# Nanobody design against a Labilithrix DUF2199 domain-containing protein

Target, the DUF2199 domain-containing protein from Labilithrix: MAFRCTACDADHEALPDLGMRAPDPYLAVPEDERAARTTFSEDRCTVEDDDGVHYFVRGVLYIPIHGQDEPFGLGVWVSQSRTNYERYERNEDMEPTFGWLVNRIGHYAEDTLLLKTRVHFHGGTSRPTFELEPTAHPLALDQRCGISLARAWEIVHRYLPN

Starting nanobody (numbered sequentially, not by an antibody scheme): QVQLVESGGGLVQAGDSLRLACAASGITSSIKSMGWFRQAPGKEREYIARIYWPFGIPYYADSVKGRYTISRDNAKNTAYLQMNSLKPEDTANYYCAAQTFDSPPGPRYSFDYWGQGTQVTVSS

Structure prediction before any mutation:
């Protein structure tokens, strides 16, 4: 189904998969220190600092799109305790956990770092999904209330300009 | 409640380095981030840097990127601003600030608590 995008004035058929490649704590480590201080894979990351080791998992923050059956999915990273990270690594059945959002999402003027999330694990090869604490933050409002398809494409174009 | 005390200011020469410290006391577990601002005579207060406390994530204003480093010591509840290659235009009163988790959403430079400042003077 084609959609005329007002951001780039082109027709689009489907929203692409959009996501943050790494947690901000990982990106804050100087590149020449990353091998010694971090582990990093497609869906998991650890970062060592003077306080010890910090643990992060990648998952999807789904935002409803008005008038569409499929939501907008934004790949982001959240923190986990060591215990919960290790349970996830072992593919254990898990109740929802808590995680801090550790990406600054640039199209929000209000800072997205350290927003509280409820983390839902789905087992197997399925990535976790994240539910923001219901605050007045615009990202939390977007998740509760949904966004327009045009707005979803506007967001995509800030990260994927063409 | 959070109280902030800056230290480490002084008179230095151009090209020198200086390290400022900002010690936090009170309900320090409420701290989300700490930052530094400066104000030169006759100018508006300028954002310099912020560090997000739980994971030590730093951000910098373009004017100081590459010359200043913000860091924190979690055990001492203290943020540091390492200033290298100082120039006379860095002369200012430097203020520490803190944002707490209880703050409502706002601009990235919104801070709830402020120190009284420490003077940095850079002579040629």
């Amino acid at each position: 189904m084609a959609f005329r995008c007002t951001a780039c004035d082109a027709d689009h058929e489907a929203l692409p998969d959009l996501g943050m490649r790494a947690p901000d704590p990982y990106l804050a480590v100087p590149e020449d220190e990353r091998a010694a201080r971090t582990t990093f894979s497609e869906d998991r990351c650890t970062v060592e600092d003077d306080d010890g080791v910090h643990y992060f998992v990648r998952g999807v923050l789904y935002i409803p799109i008005h008038g569409q059956d499929e939501p907008f999915g934004l790949g982001v990273w959240v923190s986990q305790s060591r215990t919960n990270y290790e349970r996830y690594e072992r593919n254990e059945d898990m109740e929802p956990t808590f995680g801090w959002l550790v990406n600054r999402i640039g199209h929000y003027a209000e800072d997205t770092l350290l927003l509280k999330t409820r983390v839902h694990f789905h087992g197997g090869t399925s990535r976790p999904t994240f539910e923001l604490e219901p605050t007045a933050h615009p990202l939390a409002l977007d998740q509760r209330c949904g966004i327009s398809l045009a707005r979803a494409w506007e967001i995509v174009h800030r990260y994927l300009p063409n | 409640q959070v109280q902030l005390v800056e230290s480490g200011g002084g008179l230095v020469q151009a090209g020198d380095s200086l390290r400022l410290a900002c010690a936090a006391s009170g309900i320090t577990s409420s701290i989300k981030s700490m930052g530094w601002f400066r104000q030169a005579p006759g100018k508006e207060r300028e954002y310099i840097a912020r560090i997000y406390w739980p994971f030590g994530i730093p951000y910098y204003a373009d004017s100081v990127k590459g010359r200043y480093t913000i860091s924190r010591d979690n055990a001492k509840n203290t943020a540091y601003l390492q200033m290298n290659s100082l120039k006379p235009e860095d002369t200012a009163n430097y203020y520490c600030a803190a944002q707490t988790f209880d703050s409502p959403p706002g601009p990235r430079y919104s801070f709830d608590y402020w120190g009284q400042g420490t003077q940095v003077t850079v002579s040629s």

All structures and binding outcomes here are computed predictions, not measurements.

Trial 1. Phe101Trp enlarges a CDR3 ring that rests on target Trp100 and Leu114. In silico, affinity falls far below that of the parent (the best design so far, here the starting nanobody). The variant has no reliable pose, but the indole may be too bulky for this spot.

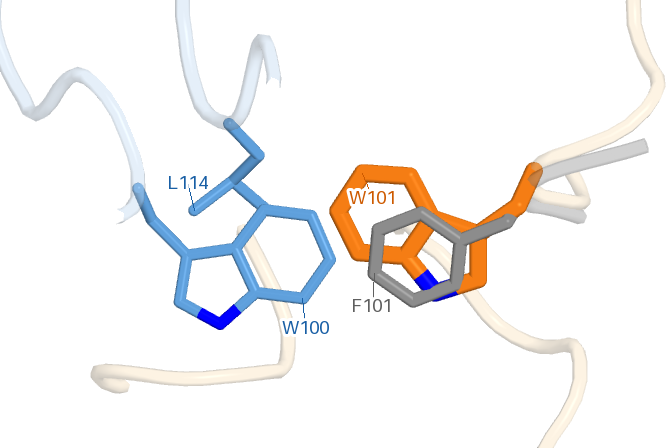
Phe101Trp laid onto the parent's pose near target Trp100 and Leu114, with the old side chain gray, the new one orange and target residues blue. In every panel, a dashed line is a polar contact in that particular model; only those that persist from model to model count as bonds in the text.

Trial 2. In Lys32Leu+Gly106Lys, the original CDR1 lysine hydrogen-bonds to the target's Leu113 backbone and contacts Leu114, while the CDR3 glycine grazes target Ala109, Glu110 and Asp111. The pair's predicted standing is far below the parent's. No dependable pose emerges. Leucine's inability to make that hydrogen bond is one possible cause, though either edit could be responsible.

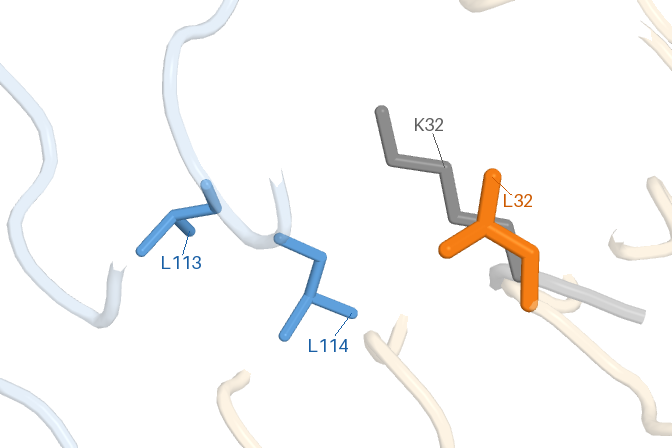
Lys32Leu beside target Leu113 and Leu114.

Trial 3. Arg108Asp reverses a CDR3 charge. The arginine lies against target Arg104 and Asp111 and hydrogen-bonds to the backbone of target Tyr108. The variant is predicted to outperform the parent and is carried forward. Asp108 forms a salt bridge with target Arg104, and binder Lys32 gains one with target Asp111. Relieving repulsion between the arginines probably outweighs placing the new acid near Asp111.

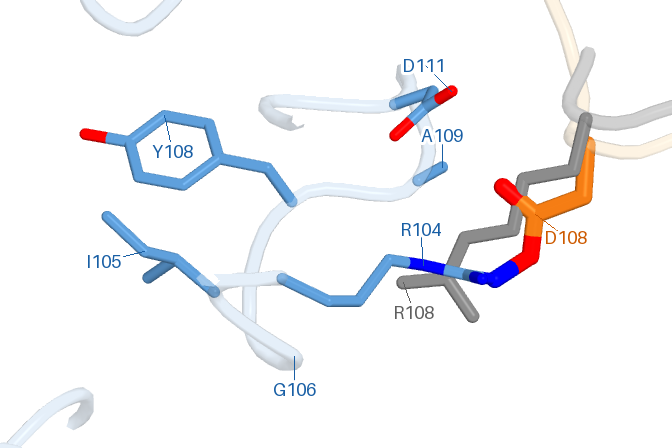
Arg108Asp with target Arg104, Tyr108 and Asp111.

Trial 4. Pro54Lys+Gly56Ser alters CDR2, where the proline rests on target Leu114 and the glycine has no lasting contact. With these edits, the design becomes a tighter predicted binder and the new parent. Lys54 reaches target Trp100 as well as Leu114, Ser56 brushes target Ala28 and Asp49, and binder Pro105 picks up target Ala136. Lysine's long aliphatic stem may cover more hydrophobic surface, but neither edit is tested alone.

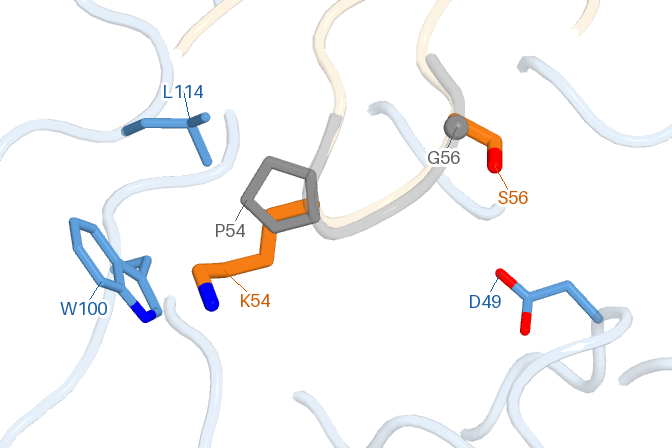
Pro54Lys+Gly56Ser with target Asp49, Trp100 and Leu114.

Trial 5. Arg50Tyr+Tyr59Phe replaces a CDR2 arginine that skims target Asp111 and a CDR2 tyrosine that leans on target Arg104. Computed affinity declines relative to the parent. Tyr50 hydrogen-bonds to target Arg104, Phe59 contacts target Arg104 and Leu113, and binder Gly106 gains a backbone hydrogen bond with target Asp111. These added contacts do not explain the decline.

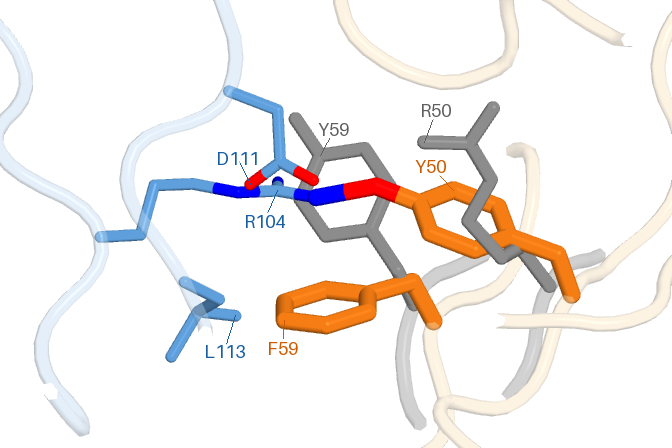
Arg50Tyr+Tyr59Phe near target Arg104, Asp111 and Leu113.

Trial 6. Lys32Tyr+Tyr52Leu changes CDR1 and CDR2 residues that both touch target Asp111, Leu113 and Leu114. The lysine holds Asp111 by a salt bridge, the tyrosine by a hydrogen bond. In predicted binding, the pair ranks far behind the parent. Tyr32 keeps the hydrogen bond to the target's Leu113 backbone and the Leu114 contact, while Leu52 touches only target Leu113. Neither engages Asp111 now, and a ring may fit poorly at position 32.

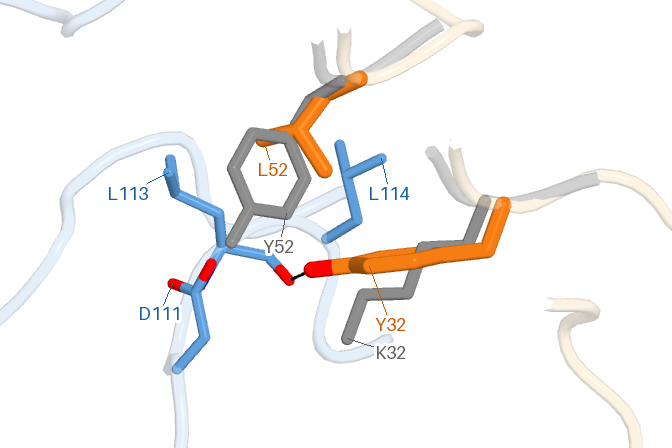
Lys32Tyr+Tyr52Leu with target Asp111, Leu113 and Leu114.

Trial 7. Lys54Tyr+Ile57Leu edits CDR2, where the lysine lies on target Trp100 and Leu114 and the isoleucine on target Asp24, Pro25 and Leu113. As modelled, the binder underperforms the parent. Both new residues keep the same partners, so the contacts leave the loss unexplained.

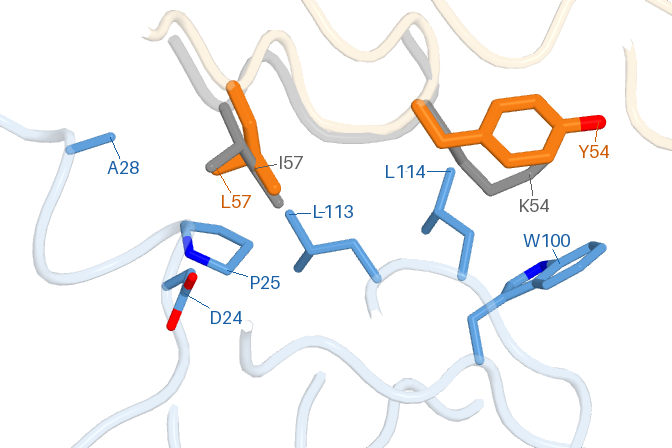
Lys54Tyr+Ile57Leu with target Asp24, Pro25, Trp100, Leu113 and Leu114.

Trial 8. Lys32Phe+Pro107Ile replaces the CDR1 lysine that engages target Asp111, Leu113 and Leu114, and a CDR3 proline that grazes target Ala109. Once both are introduced, the design is expected to bind more weakly than the parent. Phe32 retains only target Leu114, Ile107 has no stable partner, and binder Lys54 and Phe101 lose their Leu114 contacts. A ring at position 32 cannot supply lysine's polar bonds and may also displace its neighbours.

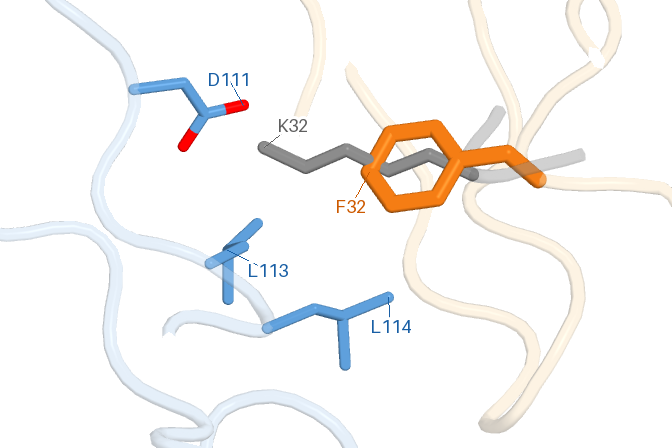
Lys32Phe beside target Asp111, Leu113 and Leu114.

Trial 9. Tyr52Ala+Tyr59Ile swaps two CDR2 rings, the first touching target Asp111, Leu113 and Leu114, the second target Arg104. In silico, affinity is on par with the parent, which stays. Ala52 only skims the two target leucines, and Ile59 contacts target Arg104 and Leu113. Binder Lys32 loses its salt bridge to target Asp111, while binder Arg50 settles against that acid. Neither ring, nor that bridge, appears essential.

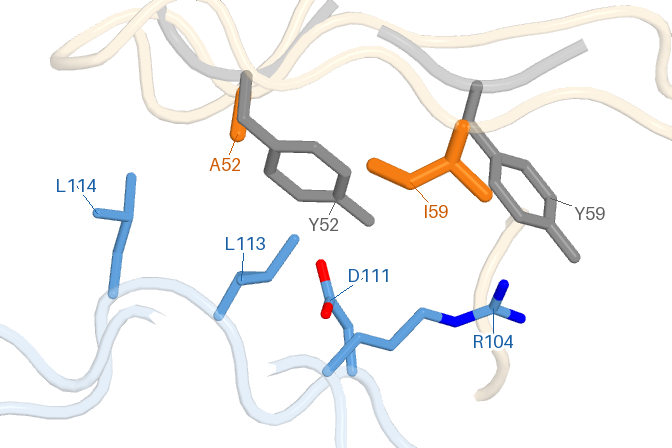
Tyr52Ala+Tyr59Ile with target Arg104, Asp111, Leu113 and Leu114.

Trial 10. Lys54Leu+Phe101Pro changes the CDR2 and CDR3 residues that share target Trp100 and Leu114. The pair's predicted standing is below the parent's. Leu54 keeps both contacts, but Pro101 holds neither, and binder Lys32 loses its salt bridge and its hydrogen bond to the target backbone. Proline may uncover the hydrophobic patch and reshape CDR3, although its effect is not isolated.

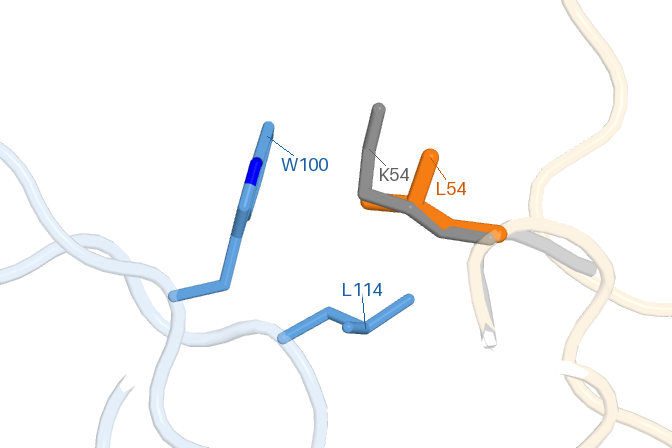
Lys54Leu near target Trp100 and Leu114.

Trial 11. Ser56Asn+Tyr59Gln puts amides in CDR2, where the serine brushes target Ala28 and Asp49 and the tyrosine rests on target Arg104. The binder is predicted to perform like the parent, and the edits are not kept. Asn56 adds only a glancing touch of target Asp50, and Gln59 has no lasting contact. Packing from position 59 therefore seems to contribute little.

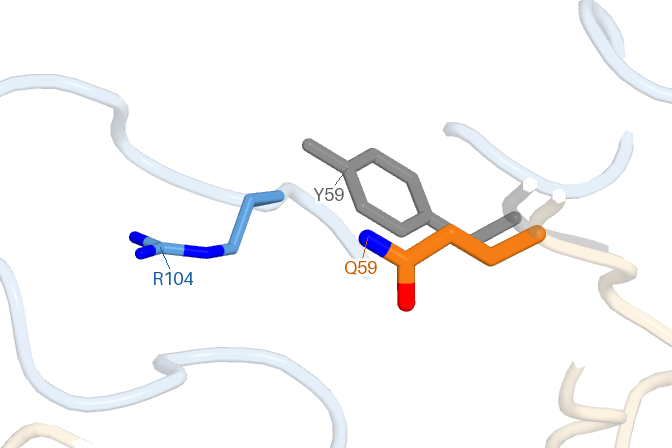
Tyr59Gln beside target Arg104.

Trial 12. Arg50Lys+Phe55Leu also lies in CDR2. The arginine skims target Asp111, and the phenylalanine sits among target Pro25, His54, Phe56, Ser79, Trp100, Val102 and Leu114. With these edits, the design becomes a far weaker predicted binder than the parent. Lys50 forms a salt bridge with target Asp111, but Leu55 no longer reaches target Ser79, Trp100 or Leu114. An underfilled pocket is the likelier cause.

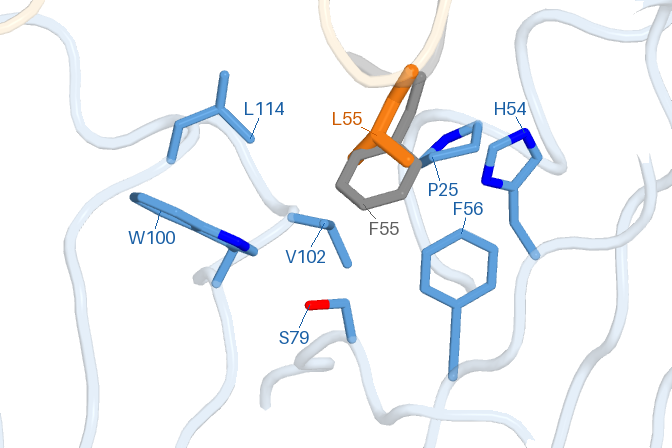
Phe55Leu among target Pro25, His54, Phe56, Ser79, Trp100, Val102 and Leu114.

Trial 13. Pro58Leu replaces a CDR2 proline resting on target Ala28. Computed affinity is about level with the parent, which is retained. Leu58 has no stable contact, and binder Tyr59 and Pro105 lose target Arg104 and Ala136 respectively, while binder Ser56 gains a hydrogen bond to target Asp49. These contacts may be minor, or the changes may cancel.

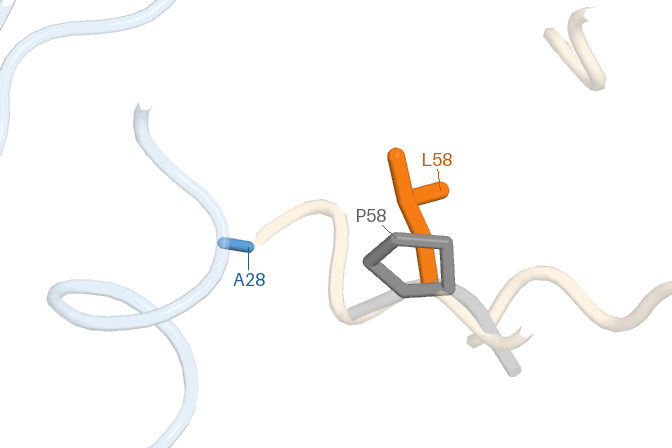
Pro58Leu near target Ala28.

Trial 14. Gly106Leu+Asp108Asn edits CDR3. The glycine grazes target Ala109, Glu110 and Asp111, and the aspartate pairs with target Arg104 while lying near Asp111. In predicted binding, the pair roughly matches the parent and is not adopted. Leu106 keeps the same light contacts, while Asn108 gives up the salt bridge and only brushes target Ala109 and Asp111. This suggests that removing the binder's Arg108 matters more than adding an acid, whose attraction and repulsion may offset each other.

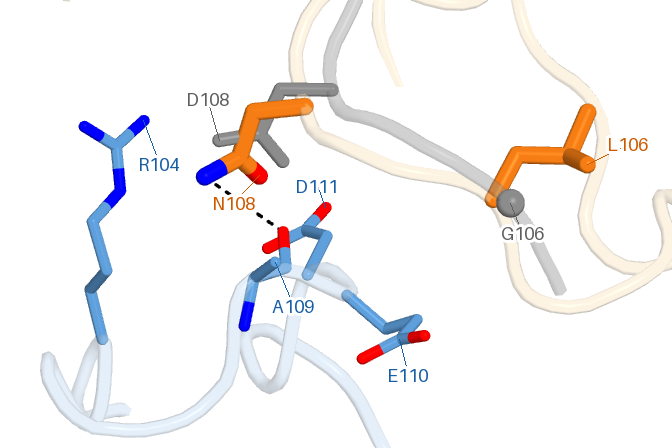
Gly106Leu+Asp108Asn with target Arg104, Ala109, Glu110 and Asp111.

Trial 15. Phe55Gly+Gly106Phe removes the CDR2 ring from the pocket around target Phe56, Trp100 and Val102, and adds one in CDR3 where glycine skims target Ala109 to Asp111. The modelled binder underperforms the parent by a wide margin. It cannot be placed reliably on the target. Since position 106 accommodates leucine, the emptied pocket is the more plausible reason.

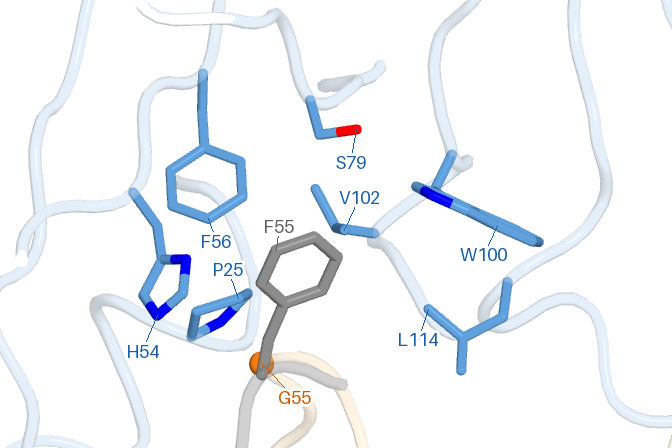
Phe55Gly laid onto the parent's pose among target Pro25, His54, Phe56, Trp100 and Val102.

Trial 16. Tyr52Val+Phe101Met replaces the CDR2 tyrosine that hydrogen-bonds to target Asp111 and touches Leu113 and Leu114, and the CDR3 ring on target Trp100 and Leu114. Once both are introduced, the design is predicted to bind more tightly and becomes the parent. Val52 contacts only target Leu114, and Met101 keeps both of the ring's partners. Binder Gly106 gains a backbone hydrogen bond with target Asp111, and binder Asp108 settles against target Arg104 as binder Tyr59 leaves it. Slimmer side chains may let CDR3 seat more closely, though the credit cannot be divided.

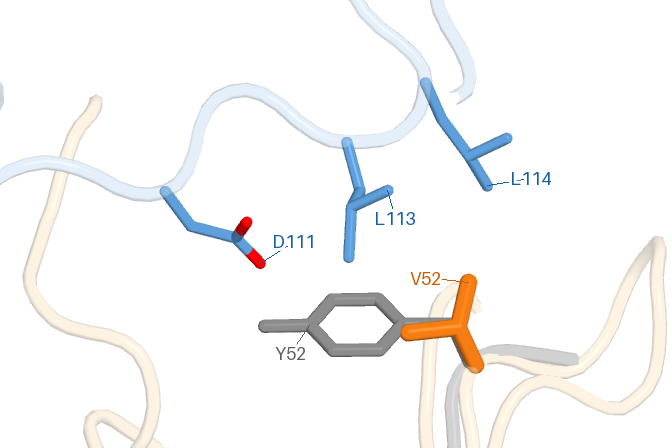
Tyr52Val with target Asp111, Leu113 and Leu114.

Trial 17. Ile57Lys+Pro105Tyr changes a CDR2 isoleucine lying on target Asp24 and Pro25 and a CDR3 proline lying on target Glu110 and His137. In silico, affinity drops far below the parent's. No trustworthy pose is available to explain this. A charge at a packing position or a bulky replacement for the rigid proline could each be disruptive.

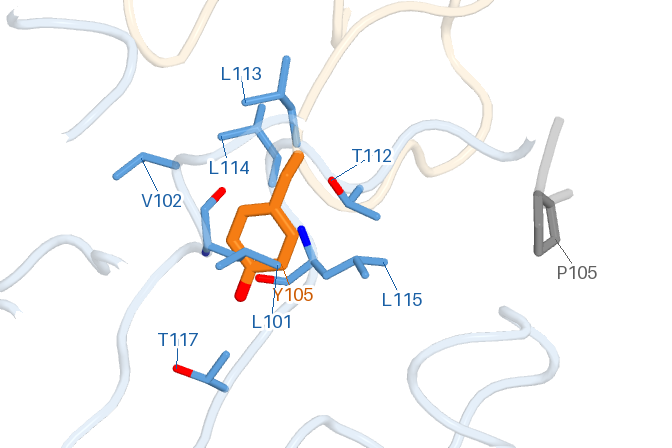
Pro105Tyr laid onto the parent's pose, with target Val102, Thr112, Leu113 and Leu114.

The best design carries Tyr52Val+Pro54Lys+Gly56Ser+Phe101Met+Arg108Asp. It has a confidently modelled interface and is predicted to bind far better than the starting nanobody.

Final sequence: QVQLVESGGGLVQAGDSLRLACAASGITSSIKSMGWFRQAPGKEREYIARIVWKFSIPYYADSVKGRYTISRDNAKNTAYLQMNSLKPEDTANYYCAAQTMDSPPGPDYSFDYWGQGTQVTVSS

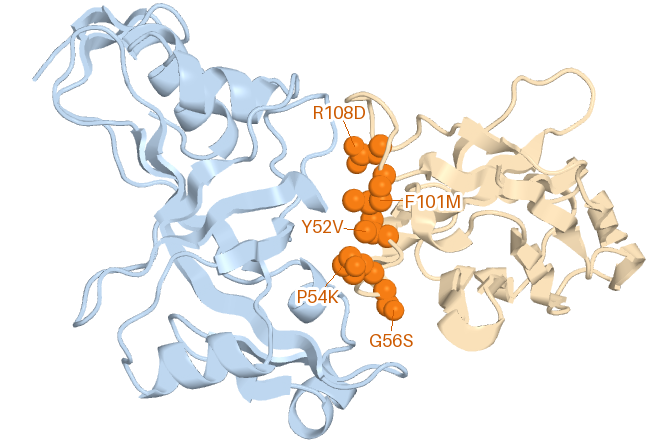
The final complex, with the target pale blue, the binder pale orange and side chains that differ from the start as orange spheres.

The predictions favor a binder that covers the target's hydrophobic surface around Trp100 and Leu114. Binder Phe55 fills the adjoining pocket, supported by Val52, the long stem of Lys54 and a flexible Met101, while Ile57 covers target Asp24 and Pro25. At the polar edge, they favor lysine at binder position 32, which reaches the target's Leu113 backbone and Asp111, and an acid or neutral amide at position 108, near target Arg104. Binder framework residues Arg72 and Asn74 meet the target's acidic Asp49 to Asp51 stretch, but their contribution is untested. Binder positions 56, 58 and 59 appear tolerant.

In the binder, the predictions argue against arginine at 108 and tryptophan at 101. On the less direct evidence of paired edits, they also disfavor shrinking Phe55, placing proline at 101, and replacing Lys32, Arg50 or Ile57.